# Side-chain swaps in a nanobody against thioredoxin

The target was thioredoxin from Mycoplasmatota.

Target sequence: MTVINSSQEFKKTLEENERVLVDFYADWCGPCKMMAPLFEQASKEVTGVTFAKLNVDVVAEVAQEFQIFSIPTTIAFLKGKMVGQPTPGFMPKEQIIKLANTLKSE

Starting nanobody, numbered sequentially along the chain: EVQLVESGGGLVQPGGSLRLSCAASGRTDSVVIMGWYRQAPGKGRELVAGILVKSGVTGYADSVKGRFTISRDNAKNTLYLQMNSLRPEDTAVYYCAFGVPDYGNDAGEFYIYWGQGTLVTVSS

Structure prediction before any mutation:
């Protein structure tokens, strides 16, 4: 699990990893806290995808770039580009795994 | 508890502007998200714009992006919606909403306090 603490770390994570799934969260967000262990579990079950977390209160400039005002929100990246649309809301582990696996099918 | 009172609605010509205000009172210290919703006749309530209180991150529905601006005044506990370049399809009752954390039973939900609404009519 990668923790992104700055805009520079966000860019580096996308540059260094072909397939990235980012969980945008905040510490005050109840649904985010409920999803956190499921996201962690998915990261251990799916290989070939980098799972990362970004606290919107810490890296507000990246959260603003993607207009993340509904949290949790999950965004999938392939070769540094967003794939599909941001996925707002709580996801069970199986849905997180499905989303991550879409990045592996090219 | 939180009480919300909207104001600033009215009749305006296409291309015109309005500024909506939402005055909040009560226990506002736990509010983490604020937003404006609207409901046109015969349709469901839809999110127009939102803001995360701590980070200041804002977001807009695609239909209003570039025309509407959400803002707040923390000192006055007031949320604003500046609406420019109004069109007939913007006609709706506009609602202010403040969300507090709900650590209760459902993932993805906040407890939402709603105002009574203010009518915006865009017509020539």
């Amino acid at each position: 699990m990668t923790v992104i603490n700055s805009s520079q770390e966000f860019k580096k994570t996308l540059e260094e990893n072909e397939r990235v799934l980012v969980d945008f969260y905040a510490d005050w967000c109840g649904p985010c806290k409920m999803m956190a262990p499921l996201f962690e579990q998915a990261s251990k079950e799916v290989t070939g995808v980098t799972f990362a977390k970004l606290n919107v209160d810490v890296v507000a400039e990246v959260a603003q770039e993607f207009q993340i005002f509904s949290i949790p929100t999950t965004i999938a990246f392939l070769k540094g580009k967003m794939v599909g649309q941001p996925t707002p809301g709580f996801m069970p582990k199986e849905q997180i795994i499905k989303l991550a696996n879409t990045l592996k099918s090219e | 508890e939180v009480q919300l009172v909207e104001s600033g609605g009215g009749l305006v010509q296409p291309g015109g502007s309005l500024r909506l205000s939402c005055a909040a009172s009560g226990r506002t210290d736990s509010v983490v998200i604020m937003g404006w919703y609207r409901q046109a006749p015969g349709k469901g309530r839809e999110l127009v714009a939102g803001i995360l209180v701590k980070s200041g991150v804002t977001g807009y529905a695609d239909s209003v992006k570039g025309r509407f601006t959400i803002s707040r005044d923390n000192a006055k506990n007031t949320l604003y919606l500046q609406m420019n370049s109004l069109r007939p399809e913007d006609t709706a009752v506009y609602y202010c909403a403040f969300g507090v954390p709900d650590y209760g039973n459902d993932a993805g939900e906040f407890y939402i306090y709603w105002g009574q609404g203010t009518l915006v009519t865009v017509s020539s």

All structures and outcomes described here were computational predictions, not experimental measurements.

## 1. Positions 105 and 107

The first mutant carried p.Asn105Ser and p.Ala107Leu in the nanobody's CDR3. Asn105 had no stable contact, while Ala107 grazed the target's Pro31 and Met34. The pair was expected to enhance affinity and became the current lead. Ser105 remained unengaged, Leu107 also brushed the target's Gly30, and the nanobody's Ile33 now packed against the target's Trp28. Slightly fuller nonpolar contact may explain the gain.

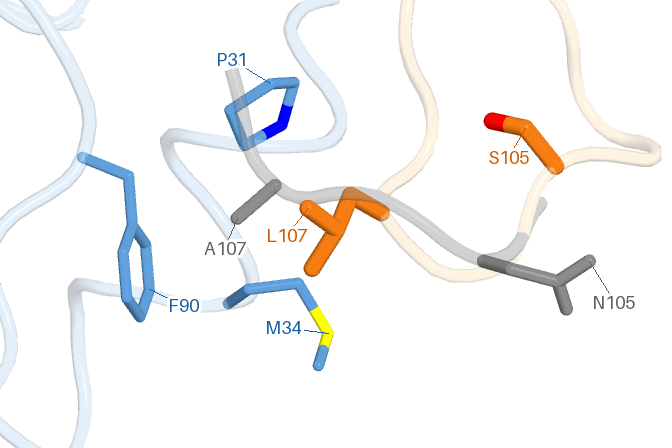
The p.Ala107Leu and p.Asn105Ser swaps near the target's Pro31, Met34 and Phe90, with old side chains gray, new ones orange and target residues blue. The close-ups each come from a single predicted structure, whose polar contacts are dashed; a bond that most other predictions lack is treated as absent in the text.

## 2. Positions 32 and 33

In CDR1, p.Val32Phe and p.Ile33Leu replaced two residues resting on the target's Trp28. The calculation strongly disfavored this mutant, and the lead stood. No reliable binding geometry emerged, perhaps because added bulk or shifted branching fitted poorly against the indole ring.

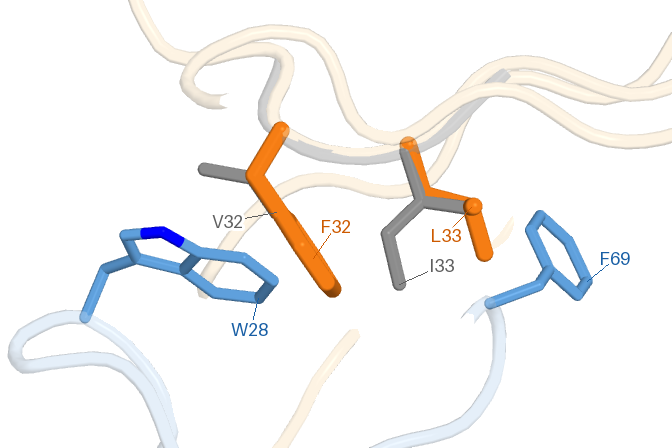
The p.Val32Phe and p.Ile33Leu swaps, laid onto the lead's pose, near the target's Trp28 and Phe69.

## 3. Positions 101 and 108

Two CDR3 swaps followed, p.Pro101His and p.Gly108Ser. Pro101 had lightly touched the target's Trp28, and Gly108 its Gly30 and Pro31. Predicted affinity fell sharply, so neither was kept. The mutant could not be placed with confidence. Proline restricts a backbone and glycine permits unusual turns, so either loss might have reshaped the loop.

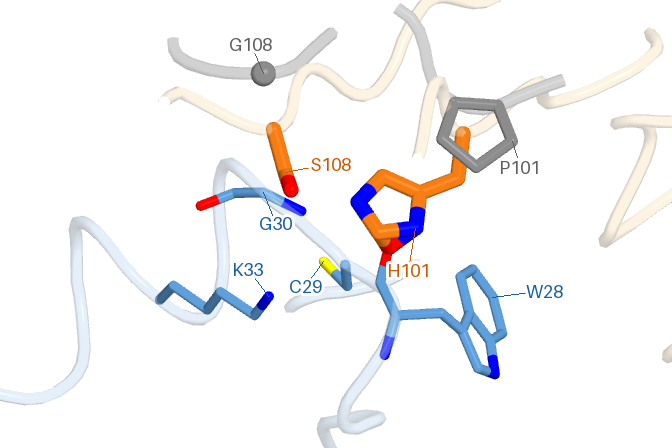
The p.Pro101His and p.Gly108Ser swaps near the target's Trp28, Cys29, Gly30 and Lys33.

## 4. Positions 52 and 55

This mutant combined p.Leu52Gly and p.Ser55Pro in CDR2. Leu52 had packed against the target's Trp28 and Phe69, and Ser55 had made a backbone hydrogen bond to its Asp57. The pair was expected to reduce affinity greatly and was dropped. No dependable pose was found. Glycine removes the hydrophobic side chain and proline lacks a backbone NH, so both were plausible causes.

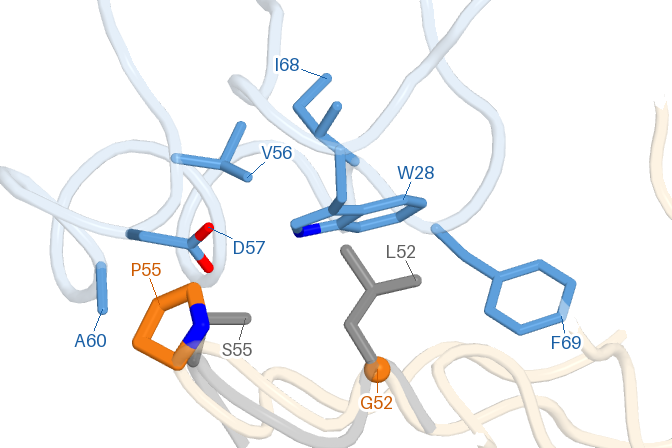
The p.Leu52Gly and p.Ser55Pro swaps, laid onto the lead's pose, near the target's Trp28, Asp57 and Phe69.

## 5. Positions 107 and 112

In CDR3, p.Leu107Ala restored the original alanine and p.Ile112Val shortened a residue with no stable contact. Leu107 had skimmed the target's Gly30, Pro31 and Met34. The mutant was heavily disfavored by the calculation and discarded. Its placement was uncertain, and losing such light contacts hardly explained so large a drop.

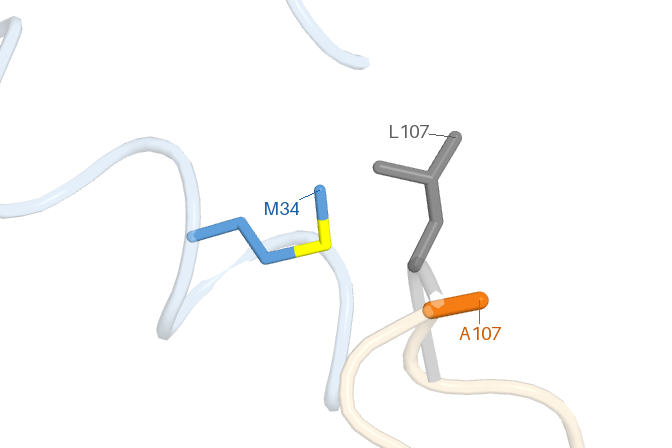
The p.Leu107Ala swap beside the target's Met34.

## 6. Positions 99 and 111

The swaps p.Gly99Lys and p.Tyr111Leu altered two CDR3 residues that had no lasting contact with thioredoxin. Together they were expected to enhance affinity greatly, and the mutant became the current lead. Neither new residue engaged the target, but the nanobody's Phe110 gained packing against the target's Cys29 and Pro31, and Leu52 against its Val56. The effect was probably indirect, through a loop shape that seated existing hydrophobic residues better.

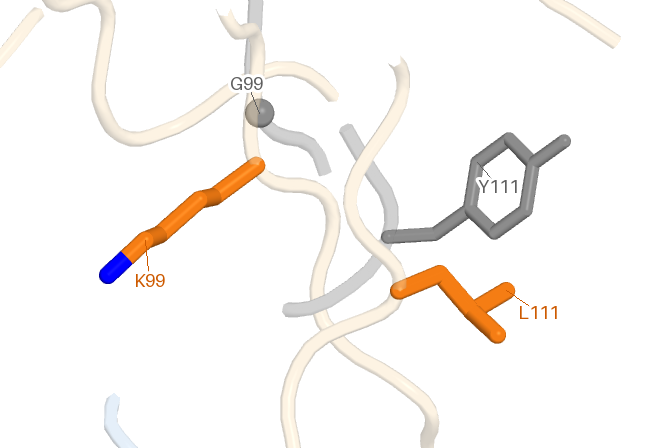
The p.Gly99Lys and p.Tyr111Leu swaps, with no target residue close enough to be drawn.

## 7. Positions 100, 104 and 112

Three more CDR3 residues without stable contacts were changed by p.Val100Asp, p.Gly104Tyr and p.Ile112Val. Expected affinity was essentially unchanged, and the lead was retained. Tyr104 packed against the target's Gly30, Pro31 and Met34. The nanobody's Lys54 gained a salt bridge to the target's Asp57, and Pro101 settled on its Trp28. However, Phe110 lost its packing against the target's Trp28 and Cys29, so gains and losses may have cancelled.

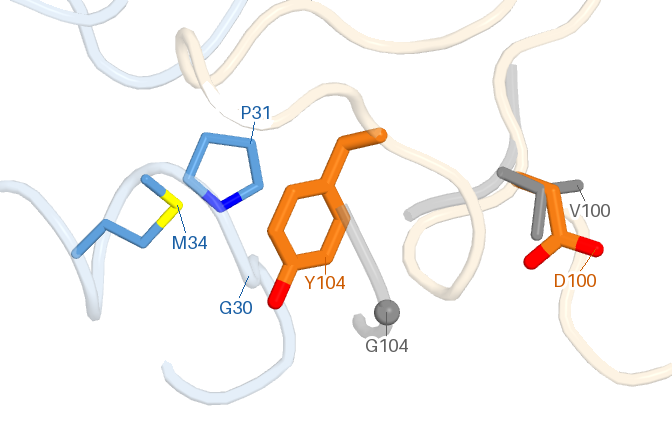
The p.Gly104Tyr and p.Val100Asp swaps, with the old binder laid onto the new pose, near the target's Gly30, Pro31 and Met34.

## 8. Positions 57 and 58

The next mutant carried p.Val57Glu and p.Thr58Lys in CDR2. Val57 had nestled against the target's Ala63, Gln64 and Ile68, and Thr58 had made a backbone hydrogen bond to its Gln64. The calculation strongly disfavored the pair, which was set aside. No convincing complex resulted. A carboxylate in valine's largely nonpolar niche would be costly to strip of water, although the lysine may also have contributed.

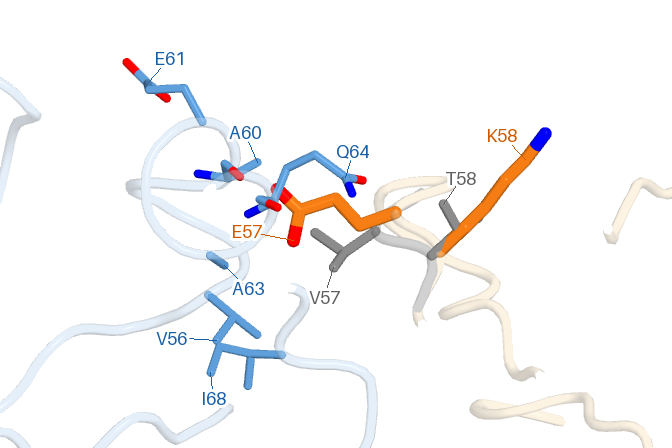
The p.Val57Glu and p.Thr58Lys swaps, laid onto the lead's pose, near the target's Ala63, Gln64 and Ile68.

## 9. Positions 52 and 108

Here p.Leu52Asp in CDR2 accompanied p.Gly108His in CDR3. Leu52 had lain against the target's Val56 and Phe69, while Gly108 grazed its Gly30 and Pro31. A large reduction in affinity was expected, and the lead stayed. The binding mode was unresolved. Aspartate probably suited the hydrophobic patch poorly, and histidine may have crowded a close approach.

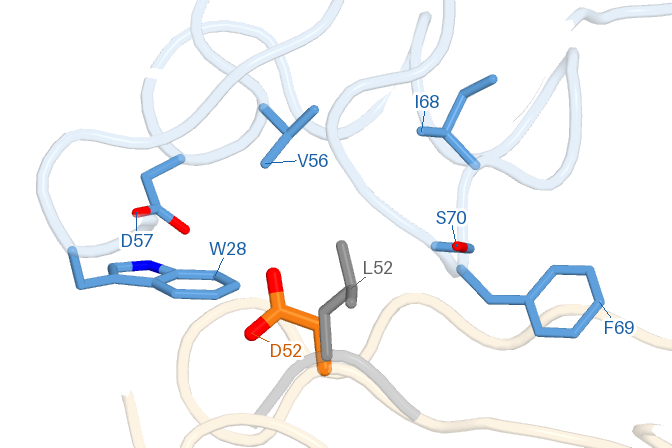
The p.Leu52Asp swap, laid onto the lead's pose, near the target's Val56, Ile68 and Phe69.

## 10. Positions 55 and 57

The CDR2 swaps p.Ser55His and p.Val57Pro came next. Ser55 had lightly touched the target's Val56, Asp57 and Ala60, and Val57 had packed against its Ala63, Gln64 and Ile68. This mutant was strongly disfavored by the calculation and not kept. His55 packed against the target's Asp57 and hydrogen-bonded to its backbone, and Leu52 reached its Ile68. Pro57, however, retained only the Ala63 contact, a loss that may have outweighed those additions.

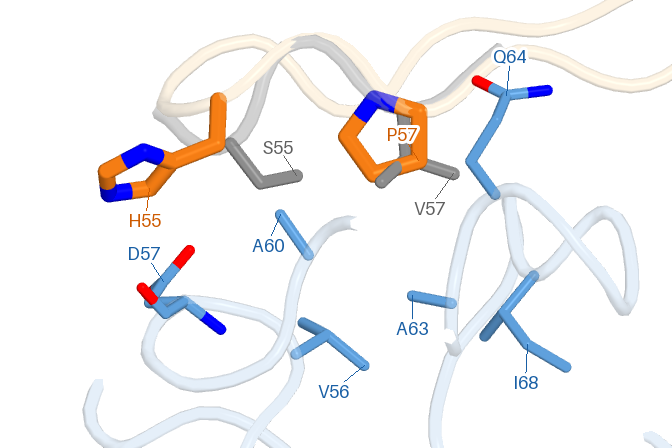
The p.Ser55His and p.Val57Pro swaps near the target's Asp57, Ala63, Gln64 and Ile68.

## 11. Positions 52 and 58

Also in CDR2, p.Leu52Arg replaced the leucine lying on the target's Val56 and Phe69, and p.Thr58Val replaced the threonine whose backbone bonded to its Gln64. The pair was expected to reduce affinity severely and was abandoned. There was no trustworthy pose to inspect. Arginine's length and charge were a likely mismatch for the nonpolar patch.

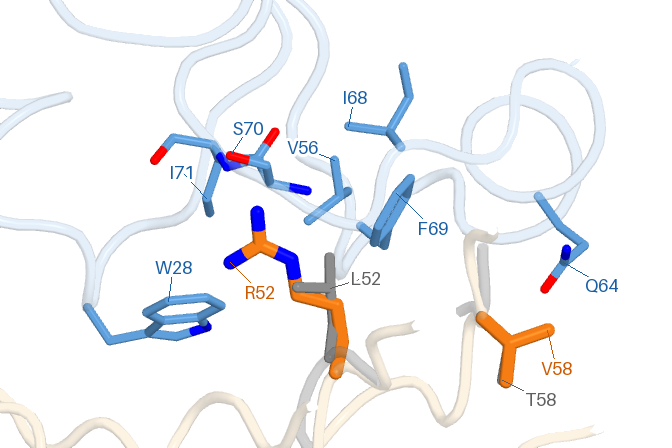
The p.Leu52Arg and p.Thr58Val swaps, laid onto the lead's pose, near the target's Val56, Gln64 and Phe69.

## 12. Positions 52 and 59

This CDR2 mutant paired p.Leu52Ile with p.Gly59Leu. Leu52 had contacted the target's Val56 and Phe69, and Gly59 had brushed its Gln67 and Phe69. The calculation disfavored it by a wide margin, leaving the lead in place. Both new residues and Ile33 packed against the target's Phe69, Lys65 hydrogen-bonded to its Gln67, and Leu107 packed against its Met34. But position 52 lost the target's Val56, Val57 lost its Ile68, Phe110 lost its Cys29, and Tyr60 lost a backbone hydrogen bond to its Gln67. Extra bulk near Phe69 may have shifted the nanobody off these anchors.

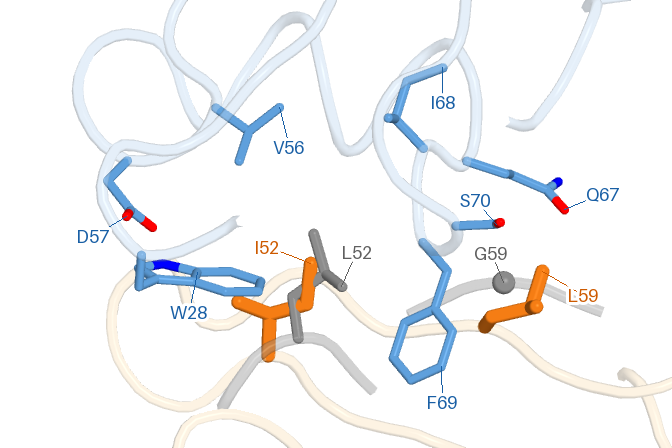
The p.Leu52Ile and p.Gly59Leu swaps near the target's Val56, Gln67 and Phe69.

## 13. Positions 50 and 57

With p.Gly50Phe and p.Val57Thr, CDR2 exchanged a glycine grazing the target's Phe69 and the valine set against its Ala63, Gln64 and Ile68. Computed affinity dropped steeply, and both swaps were discarded. No pose was well supported. The new ring may have lacked room, while threonine put a hydroxyl where a methyl group had been.

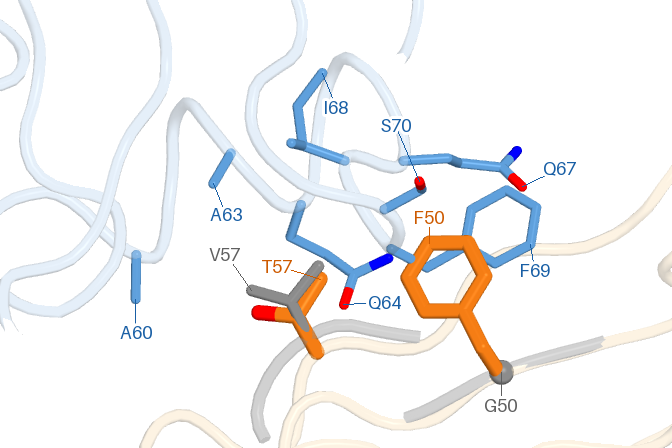
The p.Gly50Phe and p.Val57Thr swaps, laid onto the lead's pose, near the target's Ala63, Gln64, Ile68 and Phe69.

## 14. Positions 57 and 110

The swaps p.Val57Ile in CDR2 and p.Phe110Leu in CDR3 both preserved hydrophobic character. Val57 had packed against the target's Ala63, Gln64 and Ile68, and Phe110 against its Trp28, Cys29 and Pro31. The mutant was expected to reduce affinity greatly and was not adopted. Its orientation was uncertain. Hydrophobicity alone apparently did not suffice at one or both sites, where size or a flat ring may have mattered.

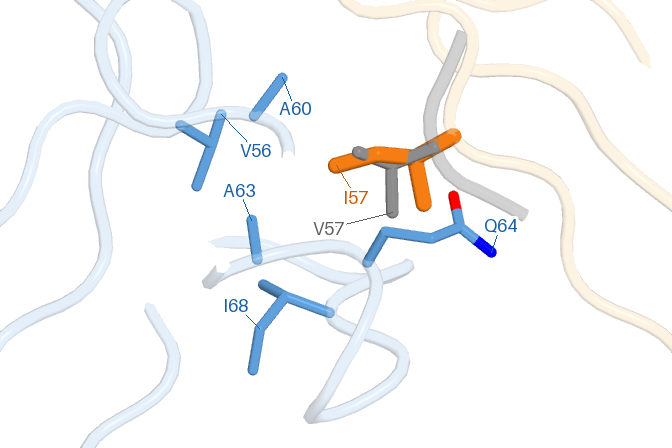
The p.Val57Ile swap near the target's Ala60, Ala63, Gln64 and Ile68.

## 15. Positions 33, 50 and 107

One swap fell in each CDR: p.Ile33Tyr, p.Gly50Asp and p.Leu107Pro. Ile33 had rested on the target's Trp28, while Gly50 and Leu107 skimmed its Phe69 and Met34, respectively. The trio was strongly disfavored by the calculation, and the lead held. Without a credible pose, crowding at Trp28, charge beside Phe69 and a constrained CDR3 all remained possible causes.

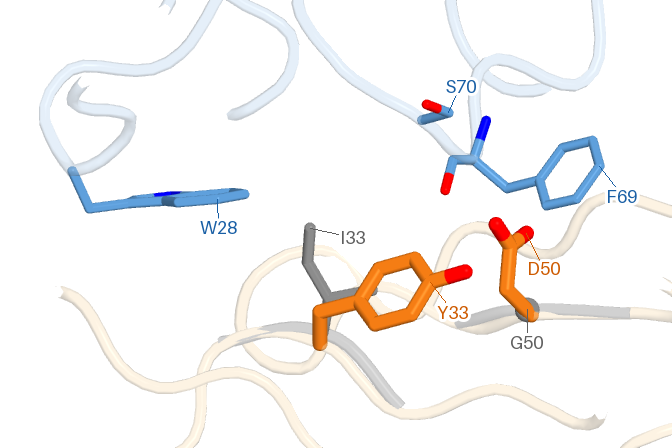
The p.Ile33Tyr and p.Gly50Asp swaps, laid onto the lead's pose, near the target's Trp28, Phe69 and Ser70.

## 16. Positions 32, 104 and 106

This mutant combined p.Val32Gly in CDR1 with p.Gly104Tyr and p.Asp106Glu in CDR3. Val32 had packed against the target's Trp28, Gly104 had no stable contact, and Asp106 had grazed its Met34. The combination was expected to enhance affinity and became the current lead. Gly32 only brushed Trp28, but the nanobody's Val31 and Pro101 now packed against that ring. Glu106 still grazed Met34, and Tyr104, unlike in mutant 7, made no stable contact. Removing the valine may have let the loops close around Trp28, though no swap was tested alone.

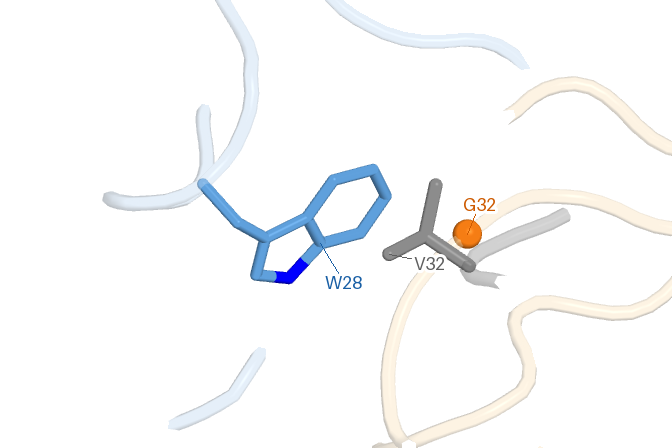
The p.Val32Gly swap beside the target's Trp28.

## 17. Positions 52 and 55

In CDR2, p.Leu52Phe and p.Ser55Ile enlarged two side chains. Leu52 had packed against the target's Val56 and Phe69, and Ser55 had just reached its Val56, Asp57 and Ala60. The calculation heavily disfavored the pair, so the lead remained. Phe52 spread across the target's Trp28, Val56, Ile68, Phe69 and Ile71, and Ile55 pressed on the residues serine had brushed. Yet the nanobody's Lys54 lost its packing against the target's Asp57, and Val57 against its Ile68. The larger residues may have gained contact by displacing their neighbors.

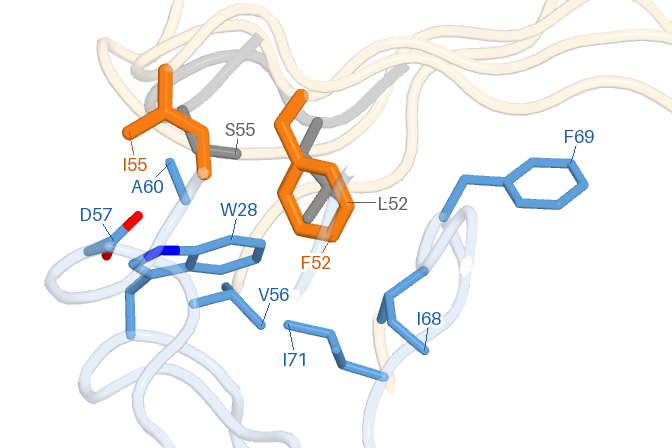
The p.Leu52Phe and p.Ser55Ile swaps near the target's Trp28, Val56, Asp57, Ile68 and Phe69.

## 18. Positions 52 and 58

The CDR2 swaps p.Leu52Val and p.Thr58Tyr replaced the leucine on the target's Val56 and Phe69 and the threonine bonded through its backbone to the target's Gln64. The mutant was expected to reduce affinity and was not kept. Tyr58 preserved the hydrogen bond and added packing against Gln64, whereas Val52 held only Phe69. The lost reach to Val56, also seen with isoleucine, was a plausible cause.

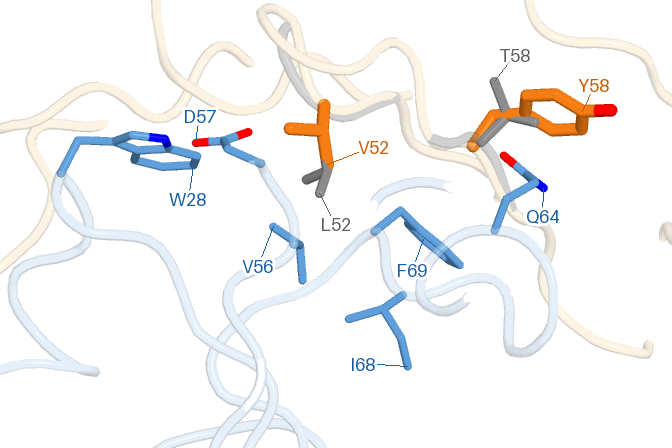
The p.Leu52Val and p.Thr58Tyr swaps near the target's Val56, Gln64 and Phe69.

## The best design and what the target favored

Mutant 16 was the best overall, with a confidently modelled interface and a predicted affinity far above that of the starting nanobody. It carried p.Val32Gly, p.Gly99Lys, p.Gly104Tyr, p.Asn105Ser, p.Asp106Glu, p.Ala107Leu and p.Tyr111Leu.

Final sequence: EVQLVESGGGLVQPGGSLRLSCAASGRTDSVGIMGWYRQAPGKGRELVAGILVKSGVTGYADSVKGRFTISRDNAKNTLYLQMNSLRPEDTAVYYCAFKVPDYYSELGEFLIYWGQGTLVTVSS

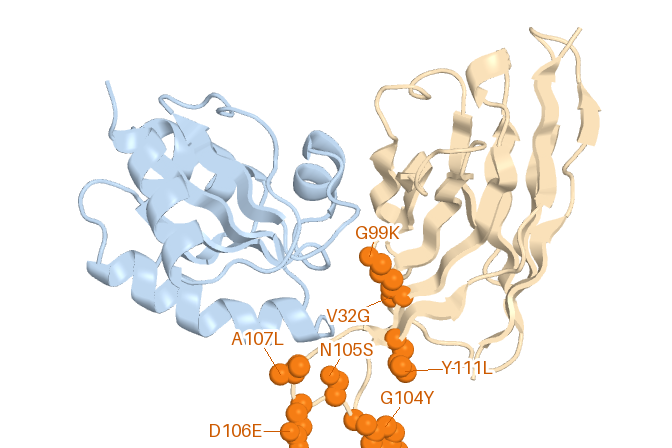
The final complex, with the target pale blue, the nanobody pale orange and the side chains that differ from the start as orange spheres.

The predictions favored a nonpolar collar around the target's Trp28, formed by the nanobody's Val31, Ile33, Pro101 and aromatic Phe110, which also covered the target's Cys29 and Pro31. On the neighboring surface they favored medium-sized aliphatic residues: Leu52 spanning the target's Val56 and Phe69, framework Leu47 on its Phe69, and compact Val57 against its Ala60, Ala63, Gln64 and Ile68. The nanobody's Lys54 packed against the target's Asp57, while Thr58 and Tyr60 made backbone hydrogen bonds to its Gln64 and Gln67.

Because swaps always came in groups, preferences at single positions remained inferences. The calculations disfavored every mutant that replaced the nanobody's Leu52 or Val57, whether with a charged residue or a close hydrophobic relative. The same held for those that altered Ile33 or Ser55, or added a side chain at Gly50, Gly59 or Gly108. They favored keeping these anchors and small residues intact while varying peripheral positions, chiefly in CDR3, where the accepted swaps coincided with fuller packing by residues already present.